The target is a bacterial YCII-related domain-containing protein.

Target sequence: MSKKYVMWGSYCDQVLEKRTPHRQDHLDNLQALKNNGQLITIGPTQNLQKVFAVYVADTEAEARSLIEADPYWQHQIWTEYEIYEWVQVF

Starting minibinder sequence: SLRAEVERFVEDFLRGGGDYEAAERMLRRVLREFVEAQRRRPGSTPEEQELARQVAAAYLAAFRRLAARGDLEAIARLIRQAMRDVESPYAWLL

In silico complex, binder last:
């Protein structure tokens, strides 16, 4: 049974410059996850310090795998994150 | 349309071995439309508009690095990505 997991993560400093070589791969990954029903939503805070996302996975371990396969994690654009199983009410 | 012009430009750029001055002109044109689109968006704030200008500057910095390396494929991808940011007013935040 699939569940929803909130990711609350941090961007690196100078994110606009550092993300550039990895951004296309990141967007492609997000689109693939969205198409597969594995990503419900994602967006940064306005100050680009934090990212909020909701993943769909059967387990927390699977959700962590989806986050950590992202090019932004692999290339230290995302530097840390918290994860929480989430119950959507609205 | 600008998207059709971008696609034609990129195809010619890759076939023709890289006119970097033309590529910079095309990129700057796309980035002007990107910044203007964000300024016109209902409810946009001065902070969001400034962030869009910073994104445009980052695109130009990336272009200069790619042109210095002669990386034609990466320049083409960069221009196409900028065009996608024009068409999707929130995706550029990602």
């Amino acid at each position: 049974m699939s569940k929803k997991y909130v990711m609350w993560g941090s961007y690196c400093d100078q994110v606009l410059e550092k993300r550039t070589p990895h951004r296309q791969d990141h967007l492609d990954n997000l689109q693939a996850l969205k198409n597969n029903g594995q990503l419900i939503t994602i967006g940064p805070t306005q100050n680009l310090q934090k990212v909020f996302a909701v993943y769909v996975a059967d387990t927390e371990a699977e959700a962590r795998s989806l986050i950590e396969a992202d090019p932004y994690w692999q290339h230290q654009i995302w530097t840390e994150y918290e994860i929480y199983e989430w119950v959507q009410v609205f | 349309s600008l998207r059709a012009e971008v696609e034609r430009f990129v195809e010619d750029f890759l076939r023709g071995g890289g006119d970097y001055e033309a590529a910079e002109r095309m990129l700057r044109r796309v980035l002007r439309e990107f910044v203007e689109a964000q300024r016109r968006r209902p409810g946009s704030t001065p902070e969001e508009q400034e962030l869009a200008r910073q994104v445009a500057a980052a695109y130009l910095a990336a272009f200069r690095r790619l042109a210095a390396r002669g990386d034609l494929e990466a320049i083409a991808r960069l221009i196409r990505q900028a065009m996608r940011d024009v068409e999707s007013p929130y995706a550029w935040l990602l």

Every structure and outcome here is a computed prediction, and none has been tested by experiment.

Can you say whether Q54R is predicted to raise binding? It isn't; binding is flat, and the starting design remains the running best. On the binder's third helix, Gln54 only grazes the target's Leu16. The longer arginine rests against it, to no apparent benefit.

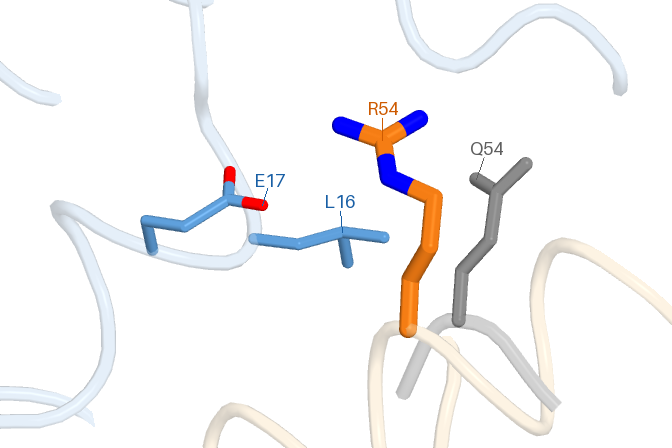
Q54R beside Leu16 and Glu17, with the old side chain gray, the new one orange and target residues blue. In every panel, a dashed line is a polar contact in that particular model; the discussion ignores those that don't recur across predictions.

Could A62Y boost the binder's affinity? Yes, predicted binding rises greatly, and the replacement is kept. Ala62, on the third helix, reaches only the target's Thr20, whereas tyrosine covers Pro21 too. Its broad ring plausibly buries surface that a methyl group leaves exposed. Among other shifts, binder Arg77 gains a salt bridge to target Asp25, while binder Arg84 loses its hydrogen bond to target Gln24.

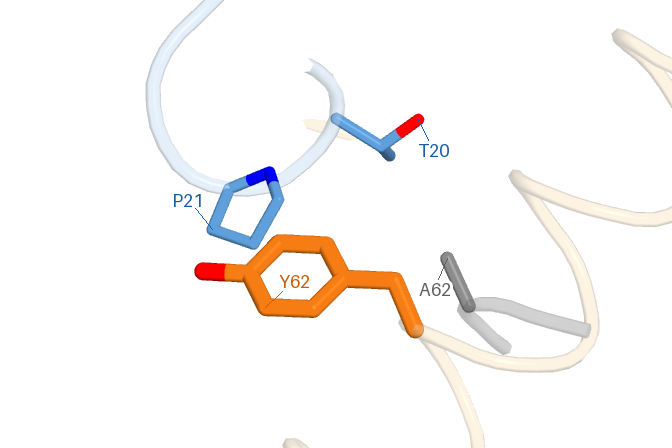
A62Y beside the target's Thr20 and Pro21.

How does the variant with A58H and L93I compare with the running best? Its predicted affinity falls short. On the third helix, His58 presses against the target's Leu16 and Glu17, which alanine only brushes. In the binder's tail, Ile93 keeps leucine's contacts with target Arg19 and Pro44 but loses Leu48. Either replacement could be responsible.

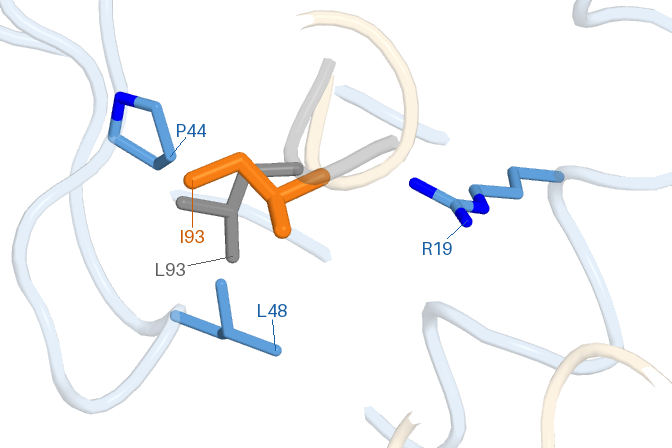
L93I with the target's Arg19, Pro44 and Leu48.

After Y59N, L66V and R77K, how well does this binder bind? About as well as before, by prediction, so none is kept. Binder position 59 loses its hydrogen bond to target Arg23, and position 66 has no lasting contact either way. On the fourth helix, Lys77 still meets target Gln24 but lacks arginine's salt bridges to Asp25 and Asp28. These polar links seem dispensable here.

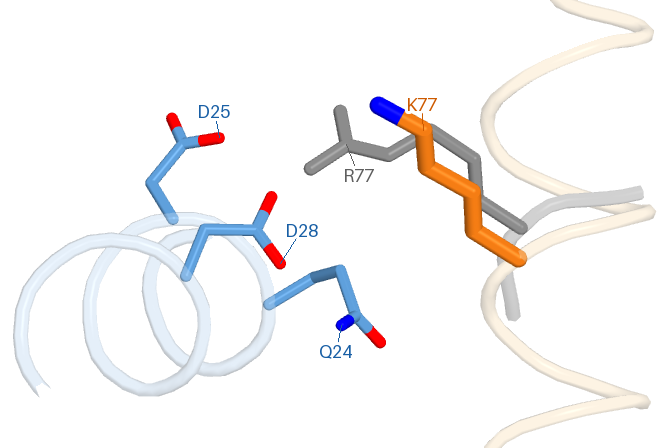
R77K with the target's Gln24, Asp25 and Asp28.

Would you say L51Y, Y62V and L78Q raise binding? They don't; they lower predicted binding sharply. Beforehand, binder Leu51 lies against target Leu48, Tyr62 covers the target's Thr20 and Pro21, and binder Leu78 skims target Gln24. The variant cannot be placed reliably, so its contacts are unknown. Losing the ring at 62 is a reasonable suspect, though this round does not isolate it.

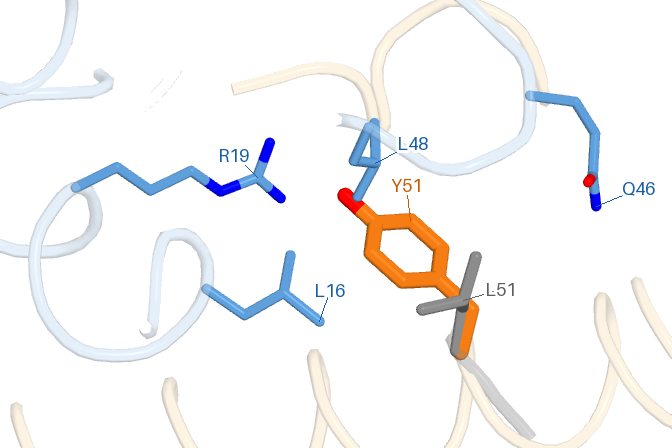
L51Y, laid onto the earlier design's pose, with the target's Leu16, Arg19, Gln46 and Leu48.

Could A58L alone boost affinity? No, it is expected to reduce binding. Leucine makes fuller contact than alanine with the target's Leu16 and Glu17, but binder Glu48 no longer rests against target Gln46. The His58 variant shows the same trade, suggesting that bulk here nudges the third helix out of place.

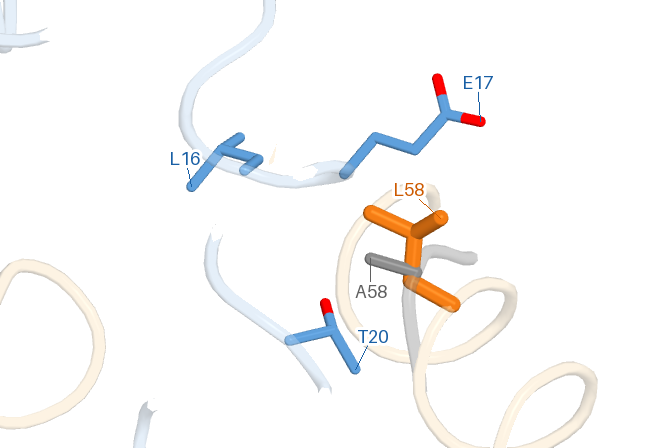
A58L beside the target's Leu16, Glu17 and Thr20.

How does Q54R together with A91L compare with the running best? The pair outperforms it in predicted affinity, and both carry forward. Where glutamine only grazes target Leu16, Arg54 leans on it and this time forms a salt bridge with Glu17 beside it. In the tail, Leu91 keeps alanine's backbone hydrogen bond to target Arg23 and adds hydrophobic contact with target Leu27. Since Q54R alone is flat in an earlier background, the gain may come from Leu91 or from the combination.

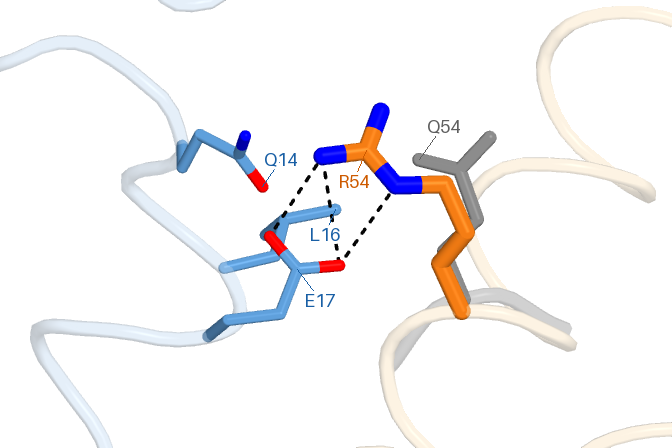
Q54R with the target's Gln14, Leu16 and Glu17.

After D85P, how well does the binder bind? Far less well, according to the prediction. Asp85, on the fourth helix, forms a salt bridge with the target's Arg23, while proline makes no lasting contact. Proline also lacks the backbone hydrogen a helix needs, so lost charge and helix strain may both contribute.

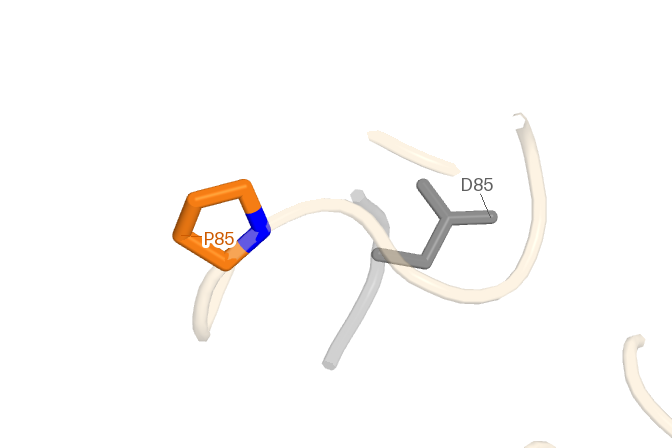
D85P, with the old binder laid onto the new pose and no target residue near enough to draw.

Can you say whether L51R, R77N and L94D raise binding? They don't; predicted binding drops. Binder Arg51 adds contacts with target Leu48 and Gln46, but Asn77 gives up the target's Gln24, Asp25 and Asp28. At the binder's tip, Asp94 trades leucine's hydrophobic contacts with target Leu27 and Ile42 for salt bridges to Arg19 and Arg23. The new charge pairs apparently fail to repay the combined losses.

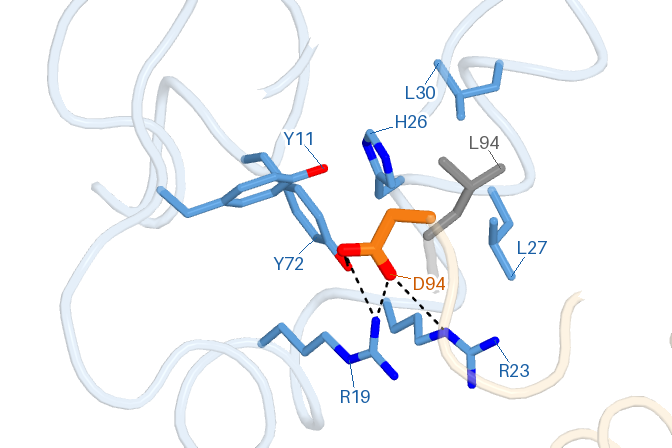
L94D among target residues including Arg19, Arg23, Leu27 and Tyr72.

Could R54Q, D85E and L94F boost affinity? No, they reduce modelled binding, and the binder shifts on the target. Gln54 loses the salt bridge to target Glu17, while Glu85 preserves the one to target Arg23. The binder's Phe94 leaves the target's Leu27 and Ile42 for a patch including Tyr11, Val15 and Pro44. The ring may not fit where leucine sits, though the three effects cannot be separated.

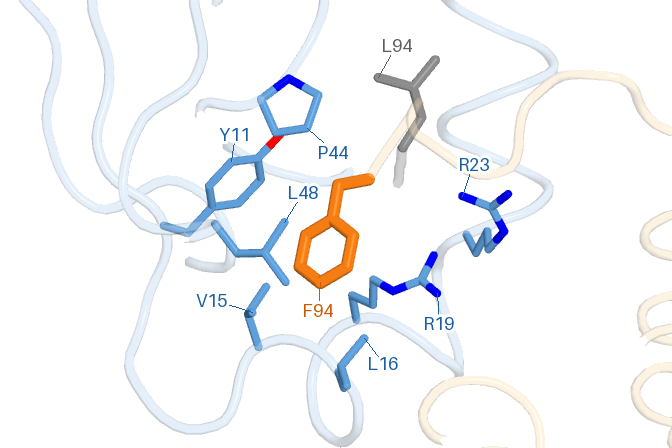
L94F among target residues including Tyr11, Val15, Leu16, Pro44 and Leu48.

Where does the variant with L51Q, Y59E and R65E stand against the running best? It comes out ahead in predicted affinity, and all three third-helix replacements are kept. Gln51 touches target Leu16 as leucine does. Glu59 turns tyrosine's hydrogen bond with target Arg23 into a salt bridge, and Glu65 drops a faint contact with target Pro21. The added negative charge may suit the target's nearby arginines, but no single replacement can claim the gain.

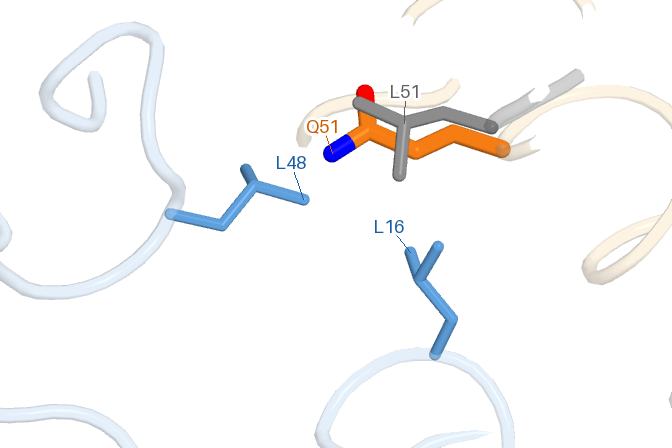
L51Q beside the target's Leu16 and Leu48.

After Q81M, L93W and L94R, how well does the binder bind? Less well than before, the prediction says. Met81 touches target Arg23 in place of Leu27, and Trp93 adds target Gln46 to leucine's contacts. Arg94 gains backbone hydrogen bonds and reaches target Leu30 but leaves Ile42. Placing a charge on this hydrophobic patch may be part of the cost.

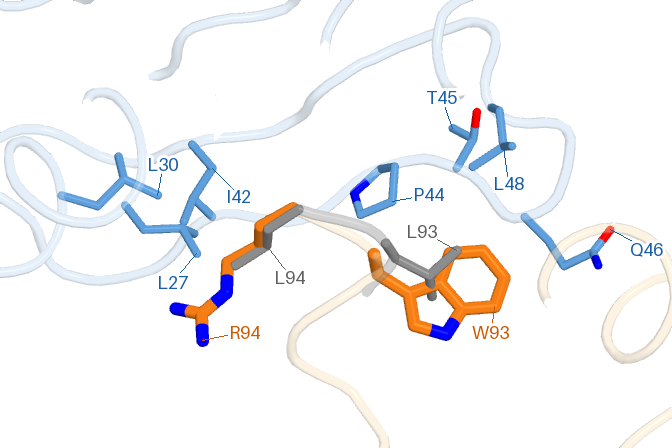
L94R and L93W with target residues including Leu30, Ile42, Pro44, Gln46 and Leu48.

Would you say V55I and L94N raise binding? They don't; computed binding falls. On the third helix, Ile55 meets target Leu16 just as valine does. Asn94 loses both the contact with target Ile42 and the backbone hydrogen bond to Tyr72, bonding to the target's Arg23 instead. That makes the tip the likelier cause.

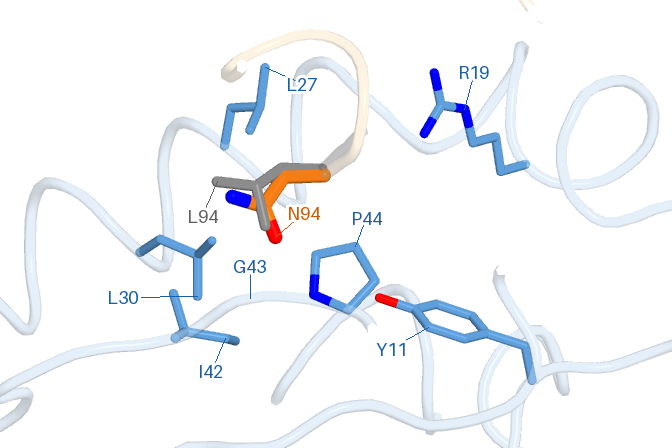
L94N among target residues including Leu27, Leu30 and Ile42.

Could R54E, R84Q and D85G boost affinity? No, predicted binding falls steeply. Glu54 puts a like charge near target Glu17, ending that salt bridge, and Gly85 removes the one to target Arg23. Gln84 loses only a glancing contact with target Gln24. The broken charge pairs probably matter most, and flexible glycine may also loosen the helix.

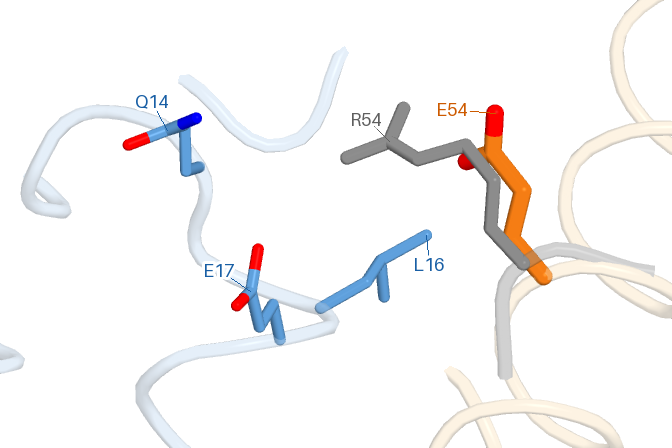
R54E with the target's Gln14, Leu16 and Glu17.

How does the E59Q variant compare with the running best? It matches it closely in predicted affinity, so Glu59 stays. Neutral glutamine forfeits the salt bridge and only skims the target's Thr20 and Arg23. That bridge therefore seems to add little, a reason not to credit it with the earlier gain.

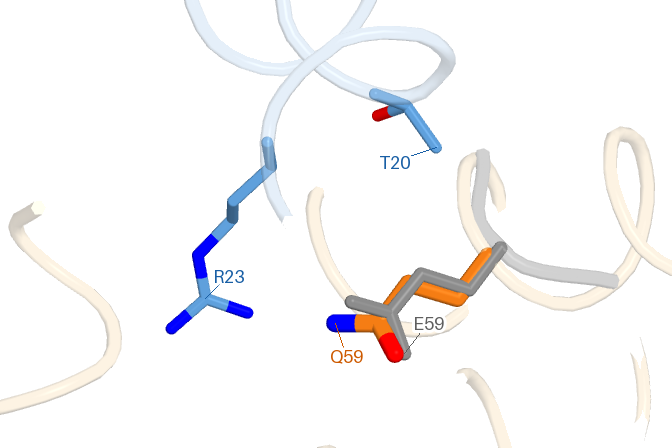
E59Q beside the target's Thr20 and Arg23.

After E48H, Q81N and R84E, how well does the binder bind? It is expected to bind less well. His48 preserves glutamate's hydrogen bond and contact with target Gln46. The shorter Asn81 keeps target Gln24 but no longer reaches Leu27, and Glu84 loses arginine's light touch on that same Gln24. Reduced reach at 81 is one possible explanation.

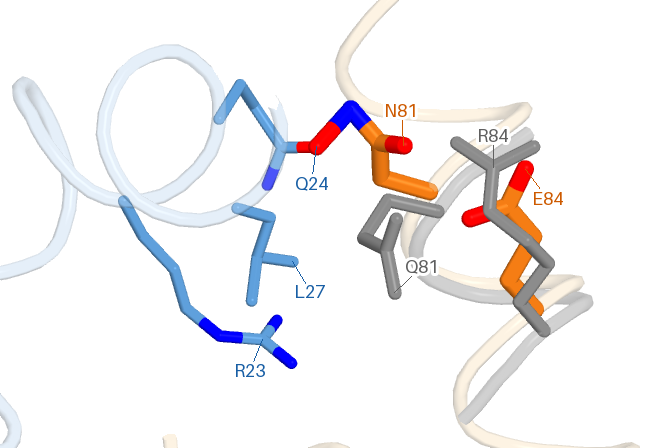
Q81N and R84E with the target's Arg23, Gln24 and Leu27.

Can you say whether E48A, A58P and Q81I raise binding? They don't; they lower it in the prediction. Ala48 loses the hydrogen bond to target Gln46, while Ile81 keeps glutamine's partners. Pro58 adds contact with target Leu16, but the salt bridges from binder Arg54 and Glu59 disappear, as might happen if proline distorts their helix.

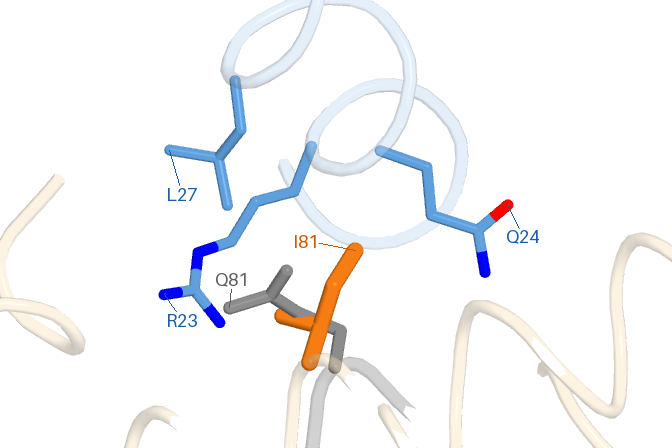
Q81I beside the target's Arg23, Gln24 and Leu27.

The best design overall carries L51Q, Q54R, Y59E, A62Y, R65E and A91L. Its interface is confidently modelled, and it is predicted to bind far better than the start.

Final sequence: SLRAEVERFVEDFLRGGGDYEAAERMLRRVLREFVEAQRRRPGSTPEEQEQARRVAAAELAYFRELAARGDLEAIARLIRQAMRDVESPYLWLL

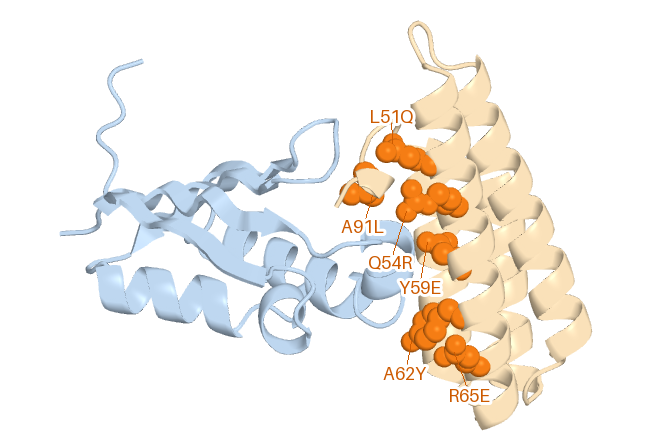
The final complex, with the target pale blue, the binder pale orange and side chains that differ from the start as orange spheres.

So what does this target want from a binder? The predictions favor two helices and a hydrophobic tail gathered around the target helix that bears Arg23. The clearest evidence, from single replacements, supports a tyrosine at binder position 62 over target Thr20 and Pro21, an aspartate at 85 facing target Arg23, and a small alanine at 58.

Evidence from combined replacements is less direct. It favors arginine at 54 opposite target Glu17, glutamine at 81 reaching target Leu27, and leucines at 91, 93 and 94, the last two lying against the target's Pro44, Leu48 and Ile42. The tail's backbone adds hydrogen bonds to target Arg19, Arg23 and Tyr72. The binder's Gln51, Glu59 and Glu65 are favored as a group, although 59 need not be charged.

The predictions disfavor proline in the contacting helices, bulk at 58 and loss of the acid at 85, and every variant with a charged, polar or aromatic residue at 94 falls behind. Added contacts alone are a poor guide, since a side chain that touches more of the target can still lower predicted binding.